# A nanobody interface with heat shock protein 15

The target is heat shock protein 15 from Pseudomonadota, and the sequence shown may cover only one domain of it. The binder is a nanobody (VHH) of 118 residues. Every structure and outcome described here is computed, and none has been measured.

Target sequence: MEKNDGVRLDRWLWSARFFKTRQNAADAVRSGRVLINEQRTKPAKTVRTGDKLQIRKAAFRYLIEVTVLTEKRVGPAIAASLYRESDESLQARRTLQEQMKAQRSSTRIQKGRPSKRDRRLIERLHGRGH

Starting nanobody: EVQLVESGGGLVQAGGSLRLSCAASGSDISVNNVRWYRQAPGKQRELVASIYYDGVIQYVDSVKGRFTISRDNAENTLYLQMNSLKPEDTAVYYCWDLDIPAGLIEYWGQGTQVTVSS

Structure prediction before any mutation:
Amino acid sequence: MEKNDGVRLDRWLWSARFFKTRQNAADAVRSGRVLINEQRTKPAKTVRTGDKLQIRKAAFRYLIEVTVLTEKRVGPAIAASLYRESDESLQARRTLQEQMKAQRSSTRIQKGRPSKRDRRLIERLHGRGH
Amino acid sequence: EVQLVESGGGLVQAGGSLRLSCAASGSDISVNNVRWYRQAPGKQRELVASIYYDGVIQYVDSVKGRFTISRDNAENTLYLQMNSLKPEDTAVYYCWDLDIPAGLIEYWGQGTQVTVSS
Repeated sequence: MEKNDGVRLDRWLWSARFFKTRQNAADAVRSGRVLINEQRTKPAKTVRTGDKLQIRKAAFRYLIEVTVLTEKRVGPAIAASLYRESDESLQARRTLQEQMKAQRSSTRIQKGRPSKRDRRLIERLHGRGH
Repeated sequence: EVQLVESGGGLVQAGGSLRLSCAASGSDISVNNVRWYRQAPGKQRELVASIYYDGVIQYVDSVKGRFTISRDNAENTLYLQMNSLKPEDTAVYYCWDLDIPAGLIEYWGQGTQVTVSS
């Protein structure tokens, strides 16, 4: 059994598919869009199982606990199993999704097509794995 | 060779119950992450319920209070008890196993059909 070795935060975020590239993950960490255990940090910070991450991605915030470490980028089902999202995070995202869906429906009735921003949001809300 | 064999699907009236089983061999589910997924016709496969390697359980909101995921480590079998079934629960249900000791290798069962009639 390996010792309690960790993985770089930027690498793990990429492996878990929160960001499409390691550079995007590193940029998110540097800009404070990713917190570890409620603290700002560096892309090279070592992540271990049990660490709590707050990840801002577009309009959404993810509150997760790291459950499995890996340095390889894995498929979407495996990626979703590398962490455990809190009920608070899920509830907040669902509430925001419903608010944006209601606003989009009202806008569509009055103005027709949804905006480009709304389409990207809709795609994320419907679980596209990007 | 890892195998996951689902059983227990079938046709049931709305409000009814079914219990799905997933017998695993070649992978010790007691130390893995395991899940049930489902796929309705014309839709993407979606998560239903999870048990993490440390025993923590999570459900998607649409099944909370109606479905119960469990595992029997002695039988190496994953279960899904489905109560108060609705027509929207109609789908092929898949067992999923992430073999963590093997280096994060995922396995899928072949699926079992659940059909809920009005």

Numbering is sequential along each chain and follows no antibody scheme. The site on the target includes a helical patch (A77, I78, A80, S81), the loop residues before it (T67, V68, T70, K72), and a later loop and helix spanning Y83 to R94. The nanobody's CDR1 meets the helical patch, CDR2 lies against target T67 and R84, and CDR3 extends from target V68 to S81. All substitutions are in the nanobody, and each trial is compared with the baseline, the best design up to that point.

## The CDR loops along target T67 to R84

Trial 1, Y53F+V56L+I100R+L104T, greatly reduces predicted binding. In the baseline, Y53 hydrogen bonds to the backbone of target T67 and rests against T67 and V68. V56 touches target R84, I100 grazes V68, and L104 covers V68 and T70. The variant has no reliable pose, so its contacts are unknown. Removing the tyrosine hydroxyl and putting polar groups near a valine are both plausible costs.

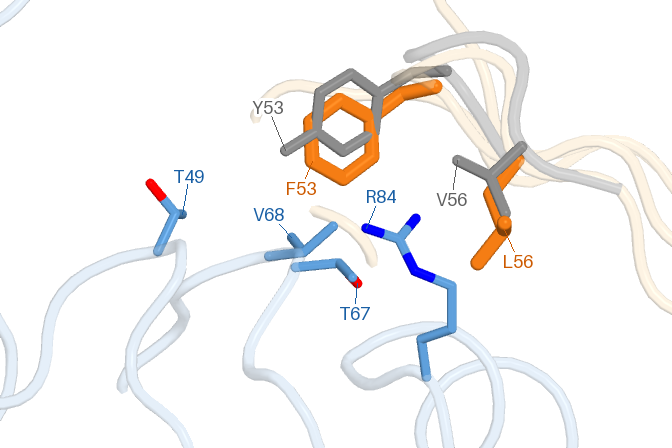
Y53F and V56L, overlaid on the baseline pose near target T67, V68 and R84, with old side chains gray, new ones orange and target residues blue. Each close-up shows one of several predicted models, with close polar atoms joined by dashes; a bond that most other predictions lack is treated as absent in the text.

In trial 2, R35Y+Y52W+G103L+L104G, the modelled interface deteriorates sharply. R35 in CDR1 normally hydrogen bonds to the backbone of target A77 and A80 and lies against S81, and tyrosine cannot reproduce arginine's array of donors. The trial also enlarges Y52, which contacts target T67, Y83 and R84, adds a side chain to G103 and strips one from L104. Without a dependable pose, these effects cannot be separated.

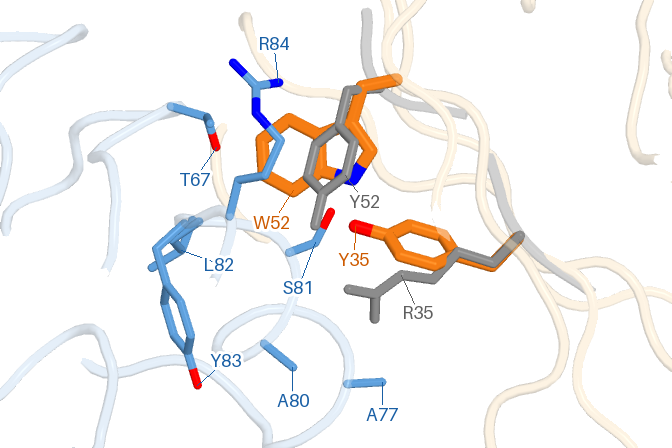
Y52W and R35Y, placed on the baseline pose beside target T67, A77, A80, S81 and R84.

Trial 3, R35Q+I100Y+G103D+E106Y, is predicted to destabilize the complex severely. Glutamine can donate hydrogen bonds, but it is shorter than R35 and may not reach the target helix. In CDR3, G103 bonds through its backbone to target K72 and E106 leans on I78. An aspartate near that lysine might seem complementary, yet the combination yields no credible binding mode.

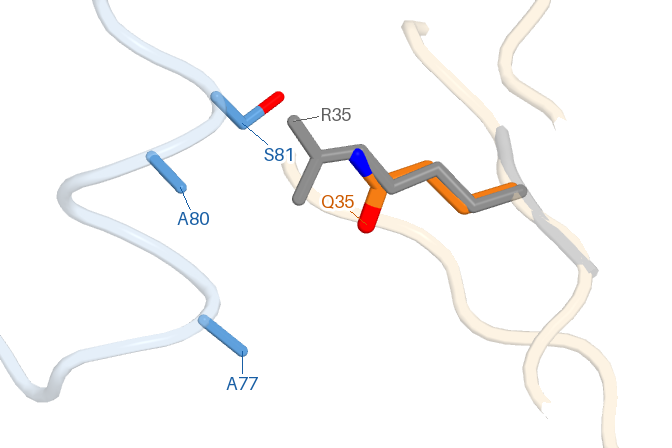
R35Q, superposed on the baseline pose at target A77, A80 and S81.

Trial 4, Y52W+L98Y+E106Y, is expected to be a far weaker binder. L98 and E106 both sit against target I78, and the variant cannot be placed with confidence. Two added aromatic rings may crowd that isoleucine, although the larger ring at CDR2 position 52 could also contribute.

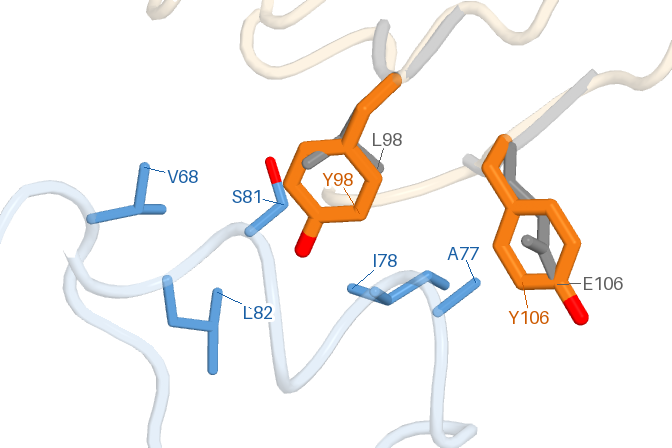
E106Y and L98Y, shown on the baseline pose around target V68, I78 and S81.

With W96M+G103Y in trial 5, predicted binding falls steeply. The broad ring of W96 in CDR3 spans target A77, I78 and S81, a surface that a flexible methionine would probably cover less well. Tyrosine at 103 may also restrict the backbone shape that allows the bond to target K72. No settled pose is available to distinguish these explanations.

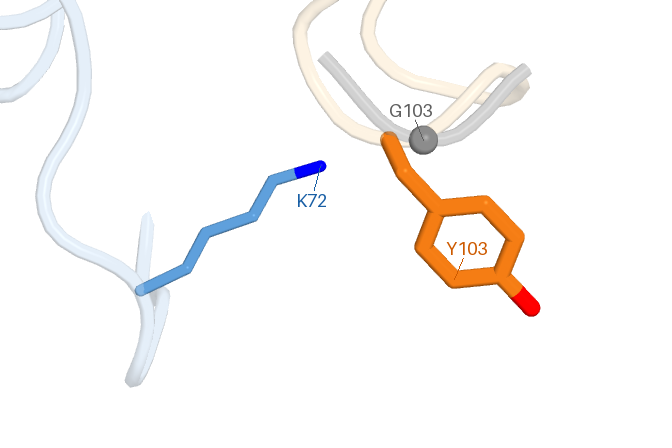
G103Y, overlaid on the baseline pose next to target K72.

## CDR2 at target R84 and the loops at the helical patch

Trial 6, D28N+V56W+P101S, improves predicted binding. Positions 28 and 101 make no persistent target contact before or after. W56 lies against target R84, as valine did, and an indole offers a wide face for an arginine side chain. Nearby, Q58 leaves R84 and gains a hydrogen bond to target D87, while Y52 settles against Y83 and I100 against V68. V56W is a plausible source of the gain but is not tested alone. All three substitutions enter the baseline.

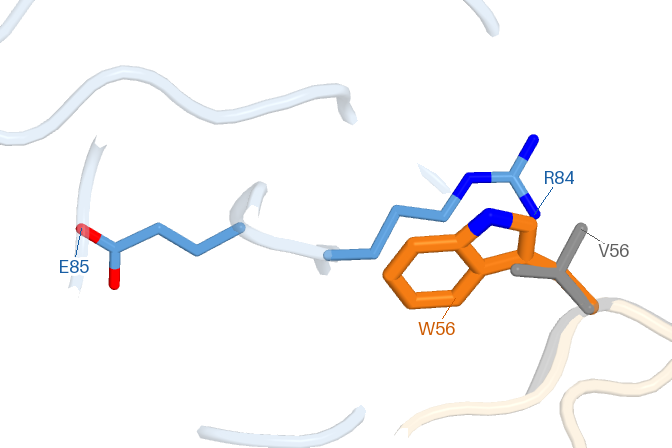
V56W beside target R84 and E85.

Trial 7, R35G+L98S, makes the modelled interface deteriorate badly. Glycine removes the side chain that bonds to the backbone of target A77 and A80, and serine offers little nonpolar surface to I78. No trustworthy pose remains, perhaps because two supports on the same helix are withdrawn together.

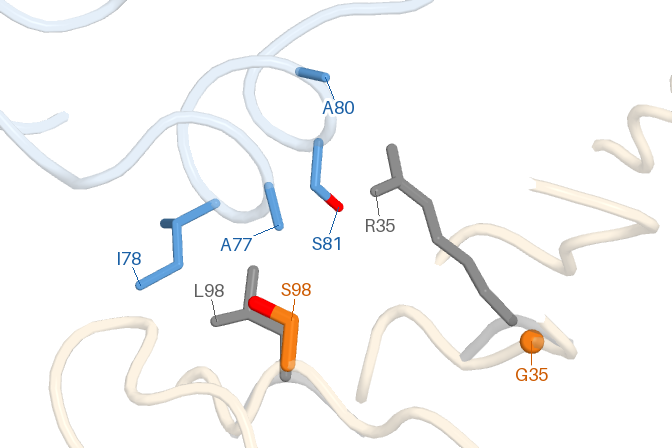
R35G and L98S, placed on the baseline pose facing target A77, I78, A80 and S81.

For trial 8, Y53F+L98W, the prediction is a much weaker binder. Phenylalanine keeps the ring that rests on target T67 but lacks a hydroxyl for hydrogen bonding. Tryptophan is hydrophobic like L98, yet may be too large for the space beside target I78. The variant's placement is uncertain, and either substitution could be responsible.

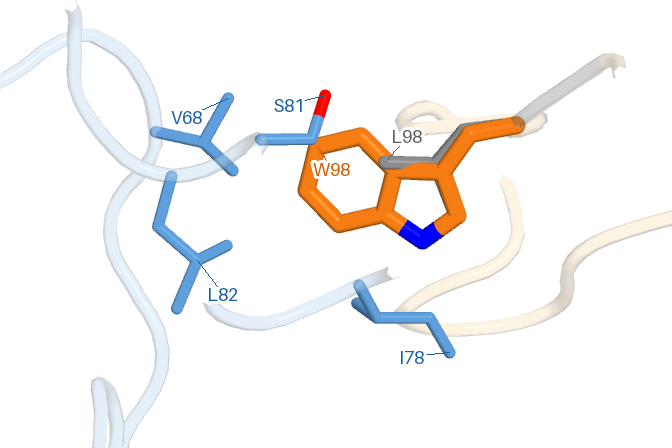
L98W, superposed on the baseline pose among target V68, I78, S81 and L82.

Trial 9, R35H+Y52S+Q58H, strongly reduces predicted binding. Histidine lacks the reach of R35, and serine removes the ring that touches target T67, Y83 and R84. H58 may also fail to match the hydrogen bonds from Q58 to target D87 and the E85 backbone. These remain inferences, since no convincing complex emerges.

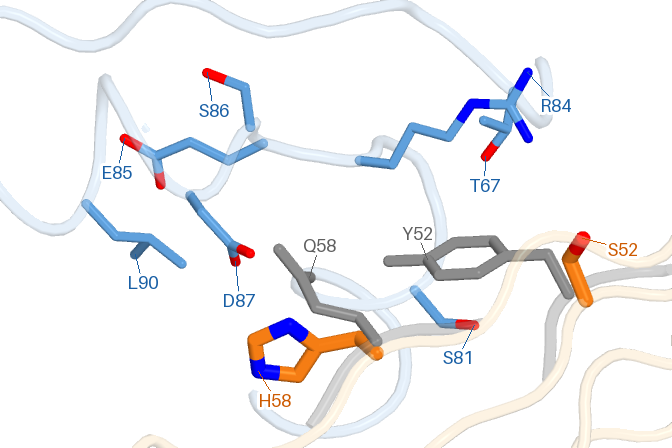
Q58H and Y52S, shown on the baseline pose near target T67, R84, E85 and D87.

In trial 10, R35S+D54Q+L98R+E106M is predicted to destabilize the complex greatly. D54 in CDR2 forms a salt bridge with target R84, which neutral glutamine cannot do. The trial also shortens R35 and alters both L98 and E106, bringing a positive charge to the nonpolar target I78. With the pose unresolved, the cost of losing the salt bridge itself is unknown.

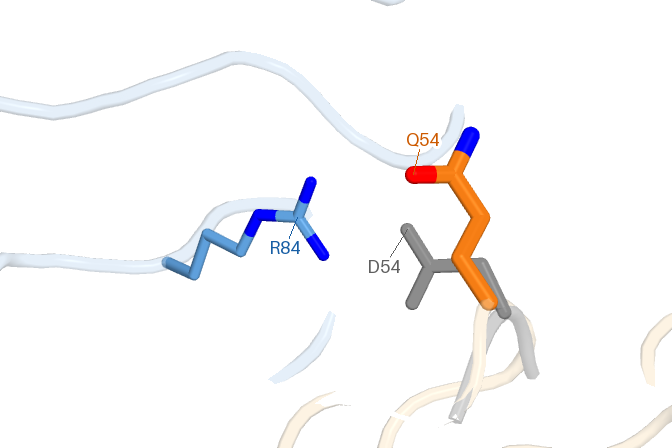
D54Q, overlaid on the baseline pose opposite target R84.

Trial 11, R35L+Y52W+I100Q, gives a far lower level of predicted binding. Leucine has no side-chain donor for the target's helical backbone, and glutamine makes the contact with target V68 more polar. The variant again lacks a reliable pose. Loss of R35 is a recurring suspect, though it is accompanied here by other changes, including the larger ring at 52.

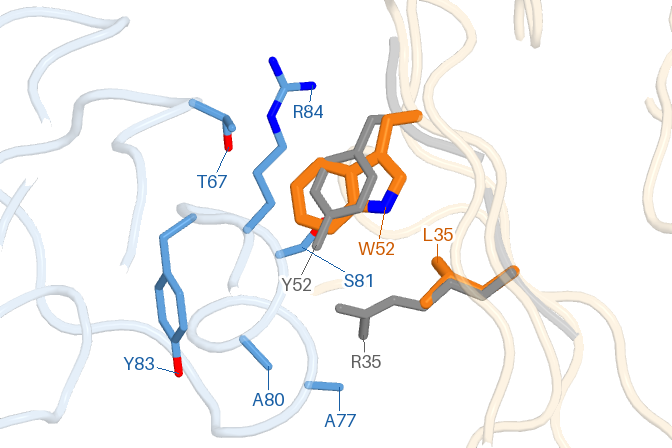
Y52W and R35L, placed on the baseline pose near target T67, A77, A80 and R84.

Trial 12, Y52N+L98F, is also expected to bind much more weakly. Asparagine offers less surface than Y52 to target T67 and R84, and phenylalanine puts a rigid ring against I78. No clear binding mode is found. Small, polar and aromatic replacements for L98 have now all appeared in such variants, suggesting that leucine's size and shape suit this spot.

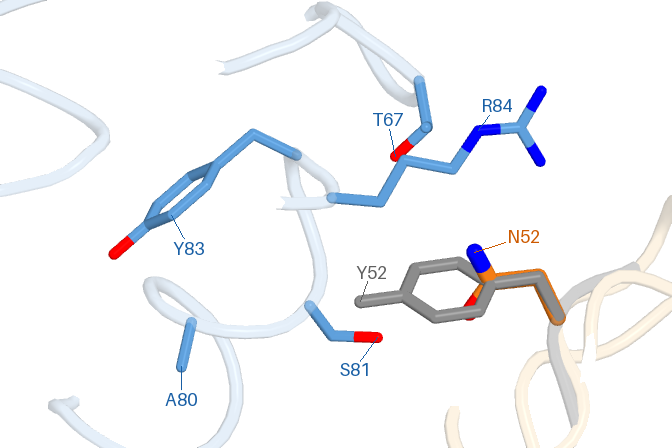
Y52N, superposed on the baseline pose by target T67, Y83 and R84.

## CDR3 positions 100 to 102 and the surroundings of CDR2

With S101A+A102G in trial 13, the modelled interface improves. Neither position contacts the target consistently in either design, and the only contact change is that L104 no longer touches target I78. The contacts therefore do not explain the gain, although glycine may let CDR3 adopt a more comfortable turn. Both substitutions are carried forward.

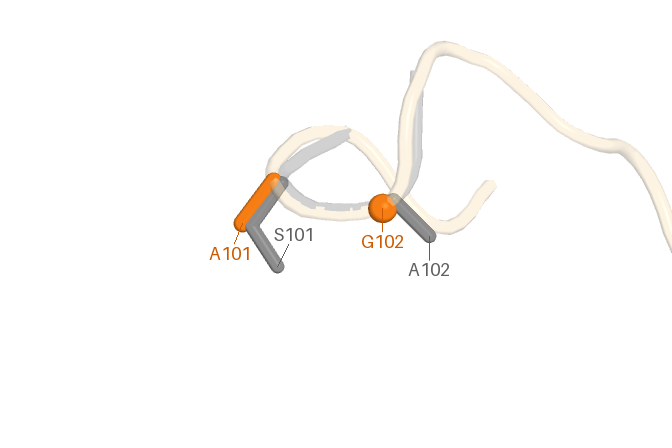
S101A and A102G, with no target residue near enough to be drawn.

Trial 14, Y52W+I57T, reduces predicted binding. W52 still lies against target T67 and R84, but it loses tyrosine's contact with Y83 and the hydrogen bond to that residue's backbone. Position 57 has no lasting target contact as either residue. The lost interactions may account for the decline, though an indirect effect of T57 is possible.

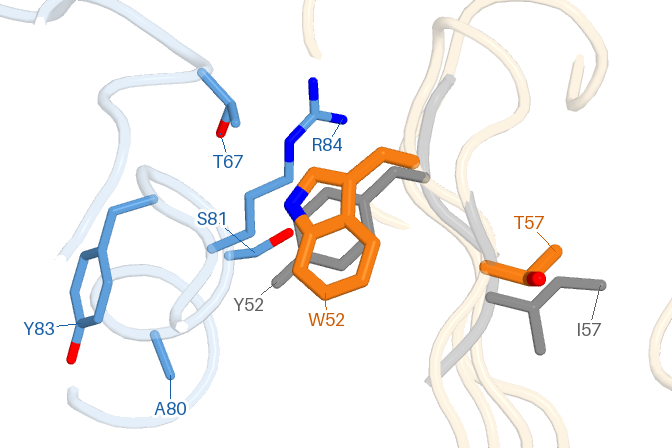
Y52W and I57T, with target T67, Y83 and R84.

Trial 15, R35M+Y53F+W56Y+Q58E, is predicted to destabilize the complex heavily. Methionine is long but lacks arginine's donors, F53 lacks the hydroxyl, and Y56 presents a smaller ring to target R84. E58 would bring a negative charge close to target D87, where glutamine forms a hydrogen bond. The pose is too uncertain to show which matters most.

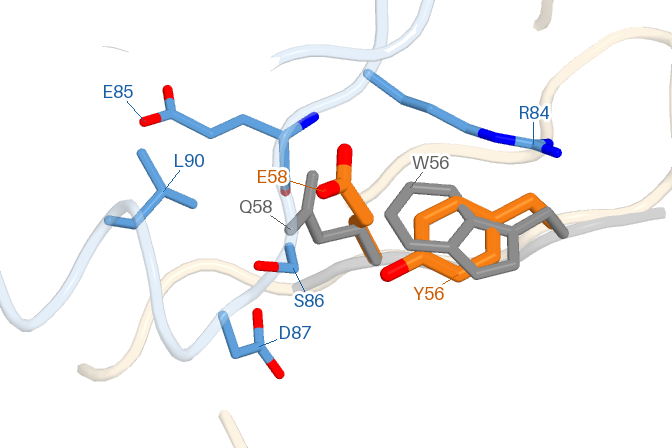
Q58E and W56Y, shown on the baseline pose along target R84, E85 and D87.

Trial 16, Y52L+I100L, leaves predicted binding essentially unchanged. L100 touches target V68 just as isoleucine does. L52 keeps the contact with target R84 but gives up T67 and Y83, including the backbone hydrogen bond. That bond thus appears dispensable here, which weakens it as the sole explanation for trial 14. The baseline is retained.

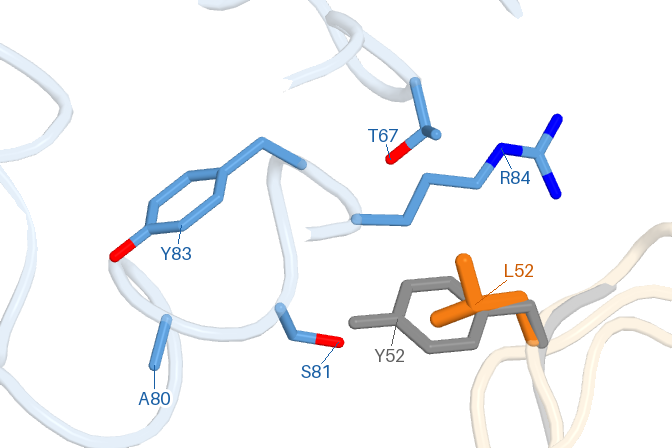
Y52L near target T67, Y83 and R84.

Trial 17, V34M+Y52W+I57T+Y59N, is expected to be a stronger binder. As in trial 14, W52 rests on target T67 and R84 without engaging Y83, while positions 34, 57 and 59 make no stable target contact. R35 loses its bond to target A80, and L104 leaves V68, so the contacts do not account for the gain. The only differences from trial 14 are V34M and Y59N, one or both of which reverse the outcome, possibly by adjusting how the loops are supported. All four substitutions are kept.

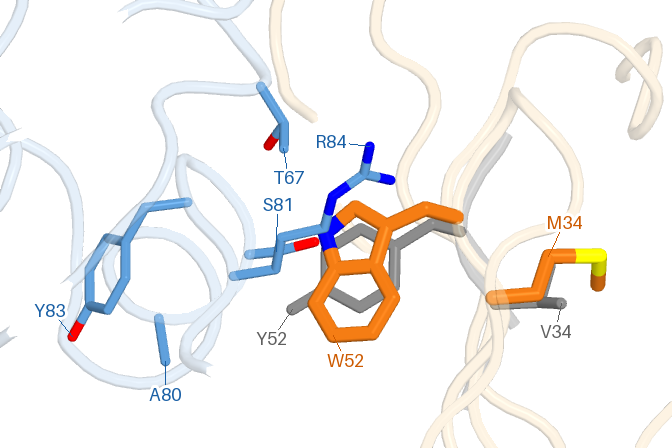
Y52W and V34M, with target T67, A80, S81, Y83 and R84.

## The complete interface

The trial 17 design is the best overall, with a confidently modelled interface and predicted binding far above that of the start. It carries D28N+V34M+Y52W+V56W+I57T+Y59N+P101A+A102G.

Final nanobody: EVQLVESGGGLVQAGGSLRLSCAASGSNISVNNMRWYRQAPGKQRELVASIWYDGWTQNVDSVKGRFTISRDNAENTLYLQMNSLKPEDTAVYYCWDLDIAGGLIEYWGQGTQVTVSS

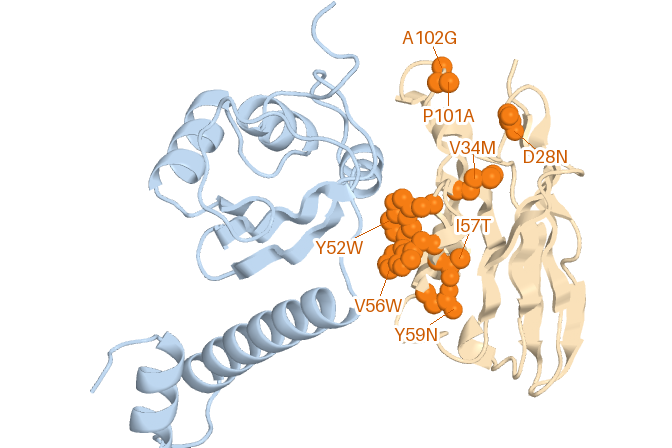
The whole final complex, with the target pale blue, the nanobody pale orange and side chains that differ from the start as orange spheres.

At the target's helical patch, the predictions favor polar anchors beside closely fitted nonpolar side chains. Nanobody N33 hydrogen bonds to target S81, and R35 reaches the A77 backbone. W96 covers target A77, I78 and S81, with L98 and E106 also against I78. Along the preceding target loop, Y53 supplies a ring and a hydrogen bond to T67, aliphatic I100 and L104 meet V68 and T70, and the G103 backbone bonds to K72.

Around target R84, the favored arrangement is an acidic D54 with large hydrophobic neighbors at 52 and 56. Position 52 accepts tyrosine, leucine or tryptophan, depending on the accompanying substitutions. Neutral Q58 bonds to target E85 and D87, and framework D61 and K64 form salt bridges with target R94 and D87, respectively.

The predictions argue against replacing R35, L98 or G103, or removing the Y53 hydroxyl. Every variant that does so loses a reliable pose, although none of these changes is tested alone. They favor preserving those residues while varying position 56 and positions with no direct target contact, such as 34, 59, 101 and 102.